Nanobody variants against a PilZ domain-containing protein from Alphaproteobacteria

Target sequence: MSDTSDDKRIAPRHRVLKQGRLAFDGGGAVDCMVRNMSDTGARVEVVNPVGLPEAFTLVIPADKFTRRCHAVWSHDKRIGVAFD

Starting nanobody, numbered sequentially along the chain: QVQLQESGGGLVQAGGSLRLSCTTSGFTISSAVMSWFRQAPGEEREFVGAIFRDDAISDYADSVKGRFTISRDNAKNTFYLQMNSLKTEDTAVYYCAKRRSGRLSISPESMDYWGQGTQVTVSS

Co-folded model of the target and the binder:
């Protein structure tokens, strides 16, 4: 379990490795891997980030998690998303 | 008006640690994507890492993952690069940069402001 204090090391207490999907308003979705998540956003990895819309819904079926979000940065196959 | 200034570089032995600071002015640091890059002599600028708000929405180059951590102090308008377990391959000038608003990519061409750079030299 992650440590809840900000001590001498910024421990990676928000790391997850969970299968998810980015679901789009017009229908369709792409698979993603959720690498990190916090109350304000997540870092996800997709096979092909080209052509993704600005906003979408992150779905993590194992956690019954569904949240509207938007992309804030992309690098390589990783996307940083902020929850709306 | 936007200004970025790095500090904290220097000479350090391999395996050691160093903390770089990037003091900023002229924009709201908490609403920006902030990045660190580095450049060794004769090479192009290399992405080191980026942060938006907190660690969960951060990314790092594979070569530094697990060793480097980016953080920020919004009250001081400063963001940091904590570098641990330094290797001679980490020797470079380190730059902080602010991404241009309206861009998604965190590549060098997406940055609108750069600091002057700070030299880090890792000796074996």
């Amino acid at each position: 379990m992650s440590d809840t204090s900000d001590d001498k090391r910024i421990a990676p207490r928000h790391r997850v490795l969970k299968q998810g999907r980015l679901a789009f308003d017009g229908g369709g979705a792409v698979d993603c891997m959720v690498r990190n998540m916090s109350d304000t956003g997540a870092r996800v990895e997709v096979v092909n980030p080209v052509g993704l819309p600005e906003a979408f819904t992150l779905v993590i079926p194992a956690d019954k998690f569904t949240r509207r979000c938007h992309a804030v940065w992309s690098h390589d196959k990783r996307i940083g998303v902020a929850f709306d | 008006q936007v200004q970025l200034q790095e500090s904290g570089g220097g000479l350090v032995q391999a395996g050691g640690s160093l903390r770089l600071s990037c003091t900023t002015s002229g924009f709201t640091i908490s609403s920006a994507v902030m990045s660190w890059f580095r450049q060794a002599p004769g090479e192009e600028r290399e992405f080191v890492g980026a942060i938006f708000r907190d660690d969960a929405i951060s990314d790092y180059a594979d070569s530094v993952k697990g060793r480097f951590t980016i953080s920020r102090d919004n009250a001081k308008n400063t963001f940091y690069l904590q570098m641990n377990s330094l290797k001679t391959e980490d020797t470079a000038v380190y730059y902080c940069a602010k991404r241009r608003s309206g861009r998604l990519s965190i590549s060098p061409e997406s940055m609108d402001y750069w600091g002057q750079g700070t030299q880090v030299t890792v000796s074996s």

Every structure and outcome here is computed, and none is measured in an experiment.

1. Ile57Thr/Ile106Trp is a large loss for predicted binding against the starting design, which serves as the reference. In the binder, Ile57 of CDR2 rests against target Gly41 and Gly80, and Ile106 of CDR3 against target Trp73 and His75. The variant has no reliable placement on the target. Lost nonpolar surface at 57 or excess bulk at 106 could be responsible, but the two cannot be separated.

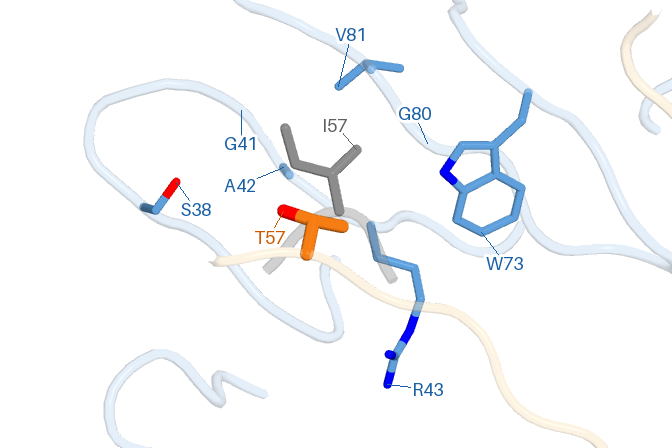
Ile57Thr overlaid on the reference pose near target Gly41, Trp73 and Gly80, with the old side chain gray, the new one orange and target residues blue. Each close-up shows one of several predicted models, with close polar atoms joined by dashes; some don't hold up in repeat predictions, and the text doesn't count them.

2. Entry for Asp55Arg/Ile57Leu. Predicted outcome: loss of affinity. Binder Asp55, in CDR2, only grazes target Asn36, while Ile57 lies over the two target glycines. The edits reverse a peripheral charge and move the branch point of a packed side chain. The modelled complex is too uncertain to show which matters.

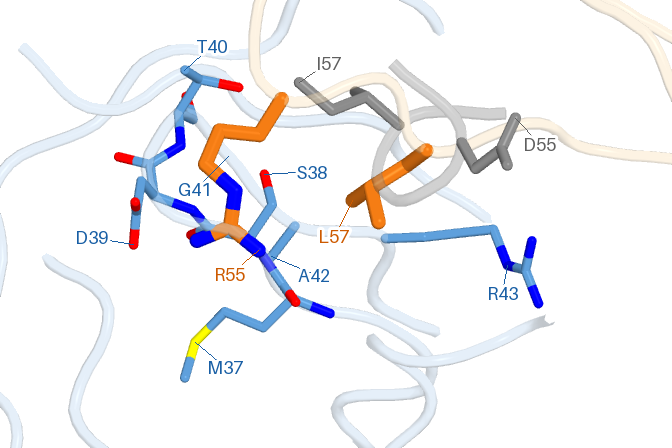
Asp55Arg/Ile57Leu overlaid on the reference pose, along target Met37 to Arg43.

3. Carrying Asp54Arg, the binder is severely impaired in predicted binding relative to the reference. Its Asp54, in CDR2, hydrogen-bonds to target Ser38 and Thr40, whose hydroxyls suit a carboxylate. Arginine is long, positive and a donor rather than an acceptor, which plausibly explains why the variant finds no dependable pose.

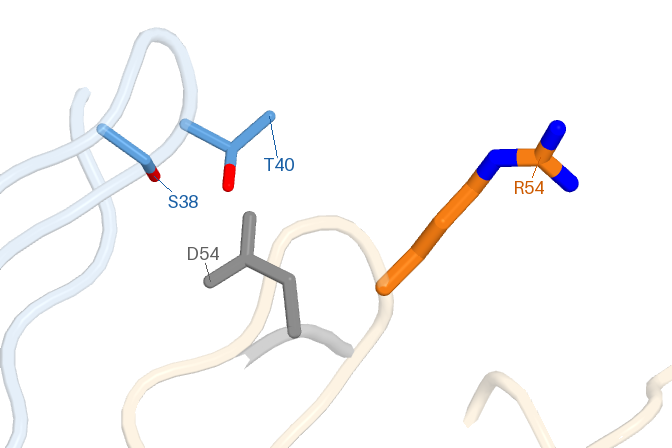
Asp54Arg overlaid on the reference pose, beside target Ser38 and Thr40.

4. Asp55Glu/Ile57Met is likely an improvement. Binder Glu55 skims target Asn36 just as the aspartate does. Met57 keeps the backbone hydrogen bond to target Trp73 and the contact with Gly41, and trades Gly80 for Thr40, Ala42 and Ala82. A flexible, unbranched side chain may spread better over these small residues, although neither edit is tested alone. This variant becomes the reference.

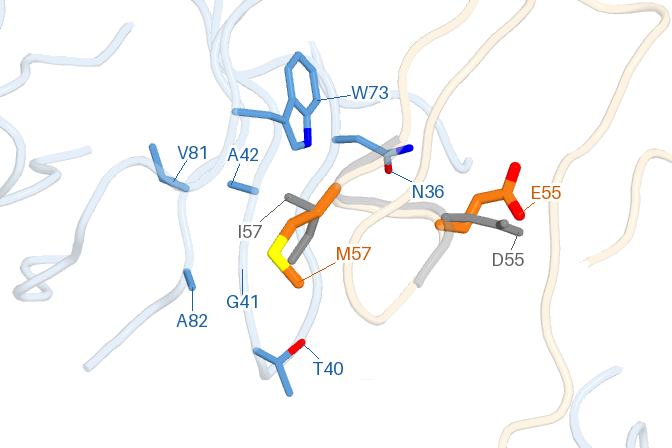
Asp55Glu/Ile57Met with target Asn36, Thr40, Gly41, Ala42 and Ala82.

5. Change: Phe52Ala/Ile106Leu. Computed verdict: stabilizing for binding. In binder CDR2, Phe52 leans on target Val72, whereas Ala52 only brushes Val72 and Trp73. Leu106 preserves the packing against target Trp73 and His75 and the main-chain bond to Ser74. Nearby, binder Asp54 gains a hydrogen bond to the target Gly41 backbone, and Asp59 meets target Arg43, while Ala56 loses its backbone bond to that arginine. CDR2 appears to resettle, but the credit cannot be divided. Both edits enter the reference.

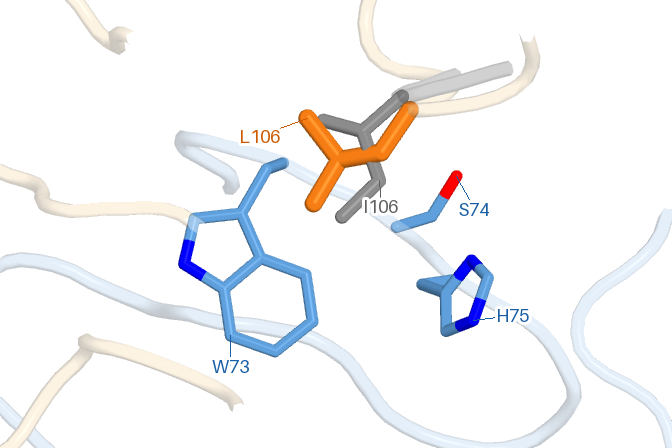
Ile106Leu with target Trp73, Ser74 and His75.

6. Against the target, Ala52Gly makes for a worse predicted binder. The light touch on target Val72 and Trp73 disappears, as do the bond from binder Asp54 to target Gly41 and the contact of Met57 with target Gly80. Removing the methyl group may leave the loop too flexible to hold its neighbours in place.

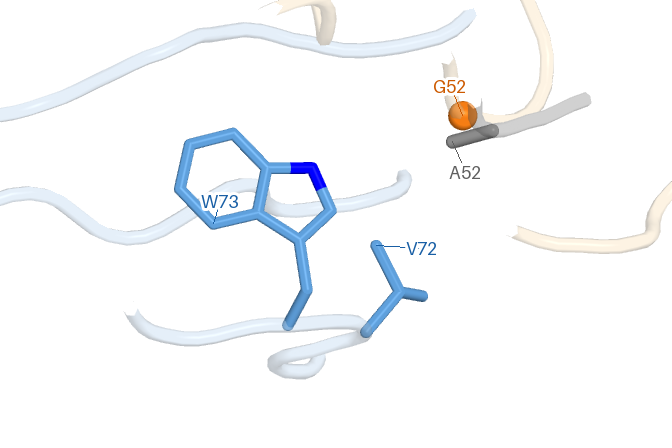
Ala52Gly beside target Val72 and Trp73.

7. Leu104Phe/Leu106Gln is a heavy loss for modelled binding. Both CDR3 leucines pair through their backbones with target Ser74. Leu104 also nestles against target Glu54, Ala71, Val72 and Trp73, and Leu106 against Trp73 and His75. The variant cannot be placed with confidence. A rigid ring at 104 or a polar amide at 106 could disturb this largely nonpolar fit along the strand.

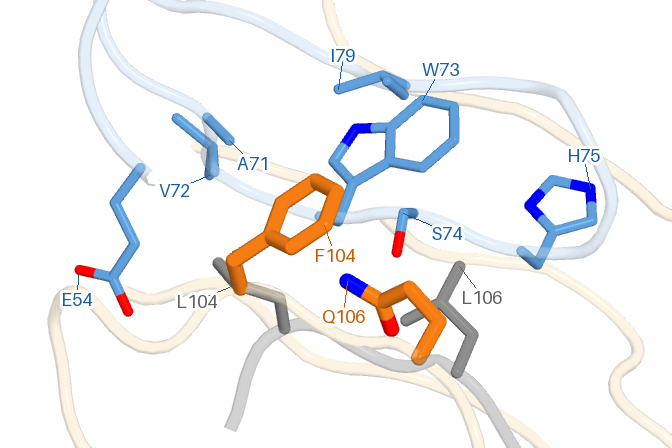
Leu104Phe/Leu106Gln with target Glu54, Ala71 to His75, and Ile79.

8. Entry for Met57Gln/Ser58Ala. Predicted outcome: reduced affinity. Binder Gln57 adds hydrogen bonds to target Thr40 and the Val81 backbone but gives up packing against Gly80, Val81 and Ala82. Ala58 retains serine's backbone bond to target Arg43. Elsewhere in CDR2, Arg53 gains contacts while Asp54 and Asp59 lose some. The new polar bonds may not repay the cost of burying an amide where methionine sat.

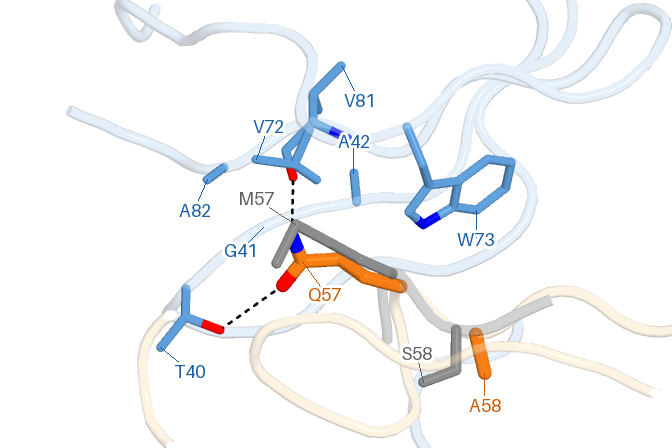
Met57Gln/Ser58Ala with target Thr40, Gly41, Ala42, Val81 and Ala82.

9. Carrying Arg99Leu, the binder is improved in predicted binding over the reference. Arg99, in CDR3, hydrogen-bonds to the target Val72 backbone, whereas Leu99 hardly reaches Val72 and Trp73. The gains lie elsewhere: binder Val33 of CDR1 now meets target Val72, and Arg53 lies against target Thr40 and bonds to its backbone. Removing a long, charged side chain may let the loops seat better, despite some contacts lost at binder Asp54 and Met57. Leu99 is carried into the reference.

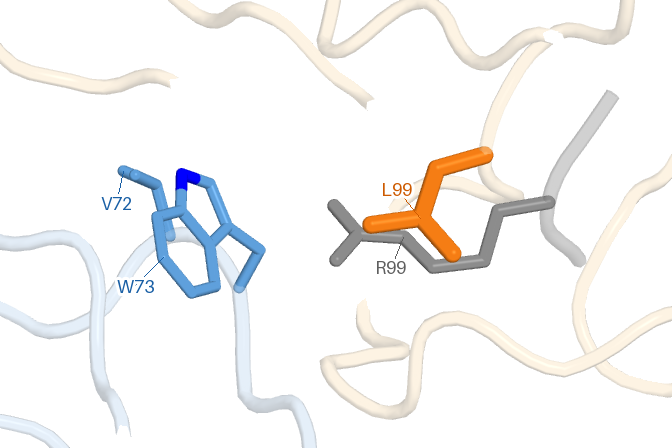
Arg99Leu beside target Val72 and Trp73.

10. Asp54Thr is likely a major setback. Binder Thr54 keeps the hydrogen bond to target Ser38 but not the one to Thr40, and neighbouring Arg53 loses its hold on target Thr40 and Ala82. Binder Lys65 also comes near the like-charged target Arg35. A single hydroxyl apparently cannot replace a carboxylate that spans both partners.

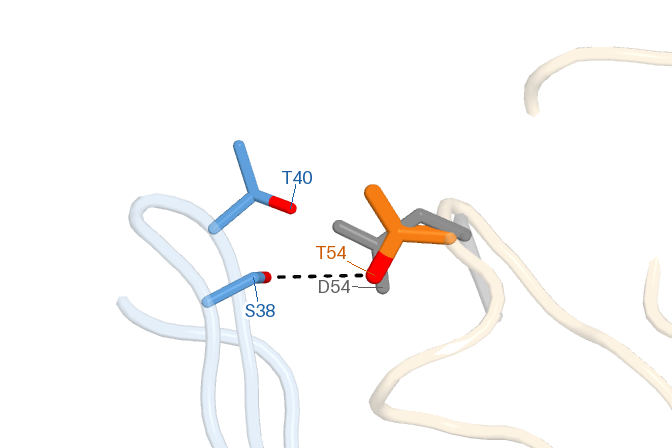
Asp54Thr with target Ser38 and Thr40.

11. Change: Ser58Lys. Computed verdict: strongly destabilizing for binding. The backbone bond to target Arg43 is gone, and binder Lys58 makes only glancing contact with Arg43 and Trp73. Binder Val33 and Arg53 also let go of target Val72 and Thr40, respectively. A long, positive side chain beside an arginine may push CDR2 out of position.

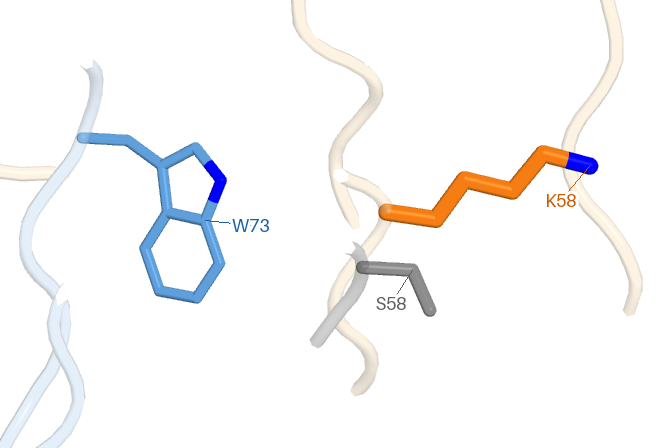
Ser58Lys beside target Trp73.

12. Against the target, Arg53Ser/Asp54Glu is expected to make a much worse binder. Arg53 bonds to the backbones of target Thr40 and Phe83 and rests on Thr40 and Ala82, while the short Ser53 scarcely reaches Thr40. Binder Glu54 still bonds to target Ser38 and Thr40, but Ala56 leaves target Asn36. Both the missing arginine and the longer acid could contribute.

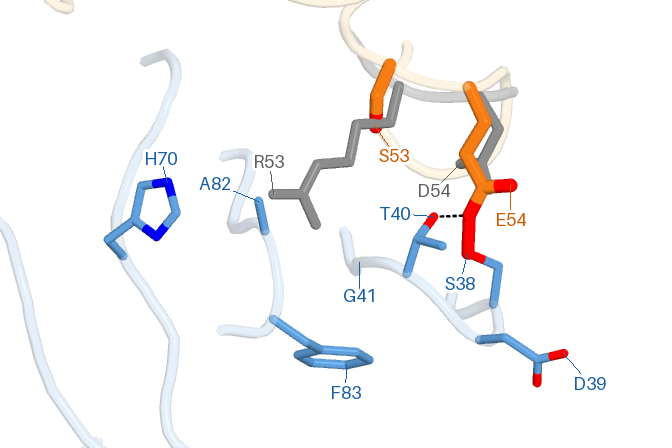
Arg53Ser/Asp54Glu with target Ser38, Thr40, Ala82 and Phe83.

13. Arg53Trp/Asp59Tyr is a large loss for computed binding. Binder Trp53 lies against target Val72 and makes none of arginine's bonds to the target backbone. Asp59 forms salt bridges with target Arg43 and Arg78 and a hydrogen bond to His75, whereas Tyr59 merely packs among these residues and Trp73. Aromatic surface seems a poor exchange for these polar interactions, though each edit's share is unknown.

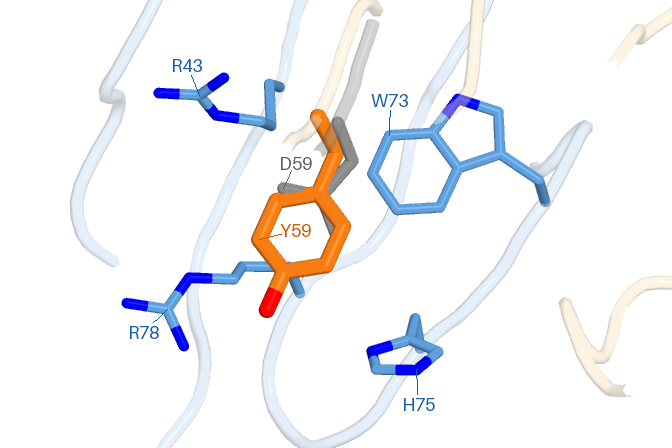
Asp59Tyr among target Arg43, Trp73, His75 and Arg78.

14. Entry for Asp54Thr/Ser101Lys. Predicted outcome: a steep loss of affinity. Binder position 101, in CDR3, has no lasting target contact with either side chain. Thr54 now only grazes target Ser38 and Thr40, and binder Arg53 again comes away from target Thr40 and Ala82. Given variant 10, Asp54Thr is probably enough to account for the result.

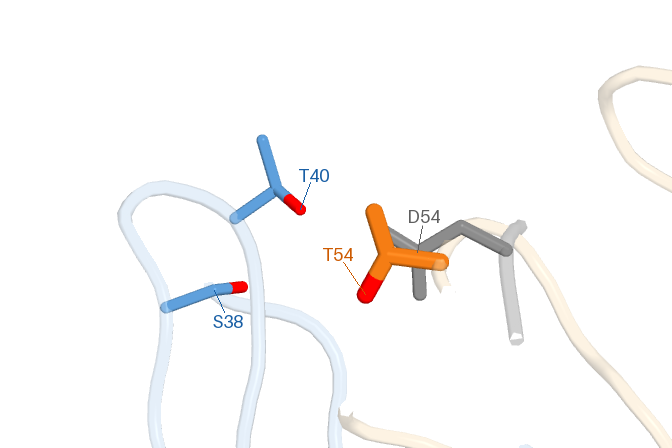
Asp54Thr next to target Ser38 and Thr40.

15. Carrying Leu106Val, the binder falls far below the reference in predicted binding. Val106 keeps the main-chain bond to target Ser74 and the contact with Trp73, but no longer covers His75. Valine is one carbon shorter than leucine and isoleucine, which both reach that histidine, so side-chain length appears to matter here.

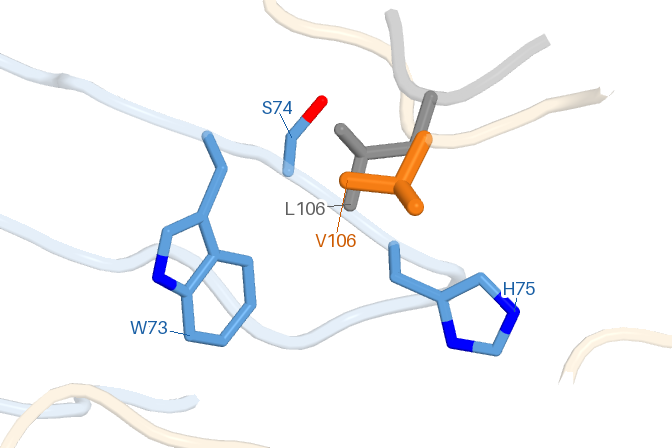
Leu106Val with target Trp73, Ser74 and His75.

16. Ala56Ser/Asp59Thr is likely a serious setback. Binder Ser56 gains a hydrogen bond to target Ser38, but its packing shrinks from Asn36, Met37 and Ser38 to Met37 alone. Thr59 still bonds to target His75 yet, being neutral, cannot form the salt bridges to Arg43 and Arg78. The lost charge is a plausible cause, as in variant 13, but again it is not isolated.

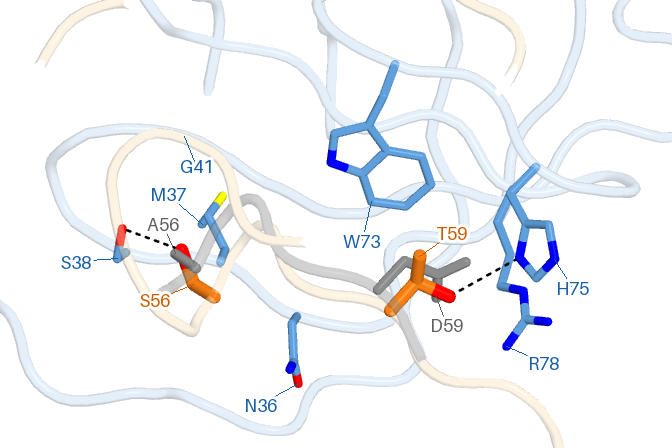
Ala56Ser/Asp59Thr with target Asn36, Met37, Ser38, His75 and Arg78.

17. Change: Ala52Leu. Computed verdict: sharply destabilizing for binding. Binder Ala52 sits lightly by target Val72 and Trp73, and with leucine no trustworthy pose emerges. Leucine may crowd the loop as it now sits. Size alone is an incomplete explanation, since earlier references accommodate the larger phenylalanine.

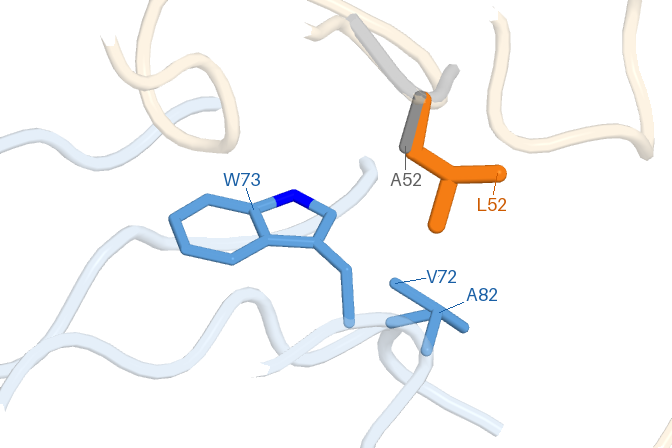
Ala52Leu overlaid on the reference pose, near target Val72, Trp73 and Ala82.

18. Against the target, Ser58Ala leaves predicted binding about unchanged, and the reference keeps serine. The bond to target Arg43 comes from the binder's backbone and survives, so the hydroxyl appears dispensable. This points to Met57Gln as the likelier cause of the loss in variant 8, although that variant still has Arg99.

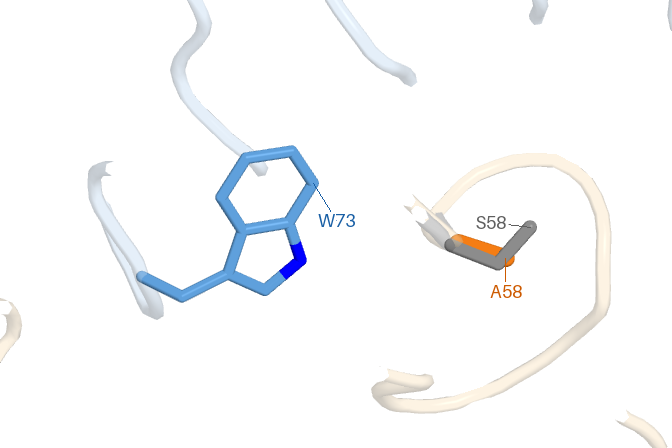
Ser58Ala beside target Trp73.

19. Ala56Thr is a large loss for predicted binding. Binder Thr56 lies against target Asn36, Met37 and Ser38 just as alanine does, and the only contact lost is the packing of binder Arg53 on target Thr40. The contacts do not explain so large a drop, though a branched side chain may strain the loop.

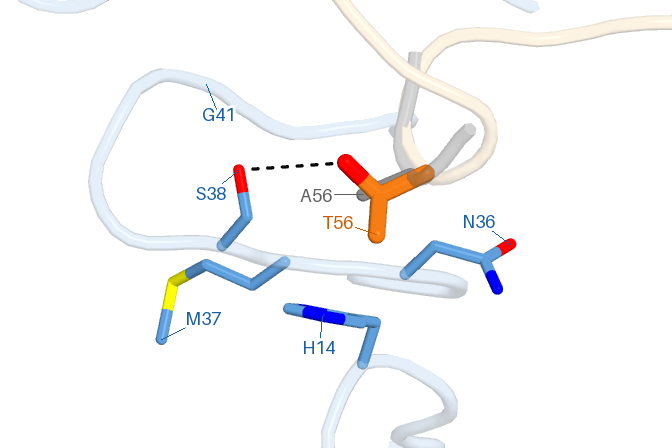
Ala56Thr with target Asn36, Met37, Ser38 and Gly41.

The best design overall is variant 9, which carries Phe52Ala/Asp55Glu/Ile57Met/Arg99Leu/Ile106Leu. It is predicted to bind far better than the starting nanobody, and its modelled interface is moderately confident.

Final sequence: QVQLQESGGGLVQAGGSLRLSCTTSGFTISSAVMSWFRQAPGEEREFVGAIARDEAMSDYADSVKGRFTISRDNAKNTFYLQMNSLKTEDTAVYYCAKLRSGRLSLSPESMDYWGQGTQVTVSS

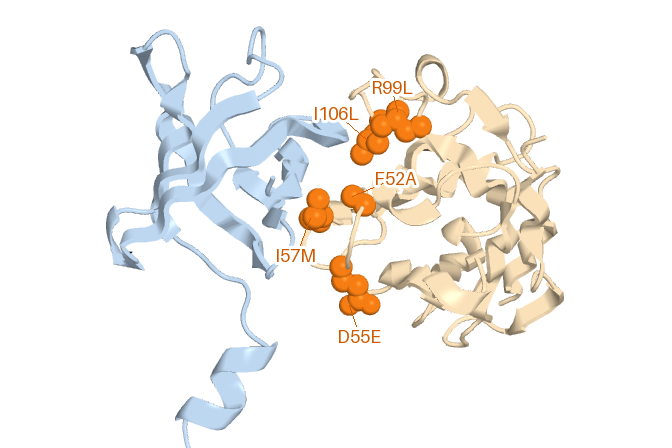
The whole final complex, with the target pale blue, the binder pale orange and the side chains that differ from the start as orange spheres.

The predictions favor a binder that engages the target's strands mainly through CDR2 and CDR3, supported by binder Val33 on target Val72 and Trp73 and framework Phe47 on target His75. In CDR2, the clearest preference is for aspartate at 54, spanning target Ser38 and Thr40. Small residues suit the nearby positions: alanine at 52 and 56, and serine or alanine at 58, whose backbone bonds to target Arg43. On the weaker evidence of paired edits, the predictions also favor arginine at 53 to reach the target backbone, flexible nonpolar methionine at 57 over target Gly41, Ala42 and Ala82, and aspartate at 59 between target Arg43 and Arg78.

In CDR3, they favor leucine over arginine at 99, and leucines at 104 and 106 that pair with the target Ser74 backbone, with 106 long enough to cover target His75. They disfavor glycine or leucine at binder position 52, arginine or threonine at 54, threonine at 56, lysine at 58 and valine at 106, as well as combinations that give up the charges at 53 or 59 or put polar side chains at 57 or 106.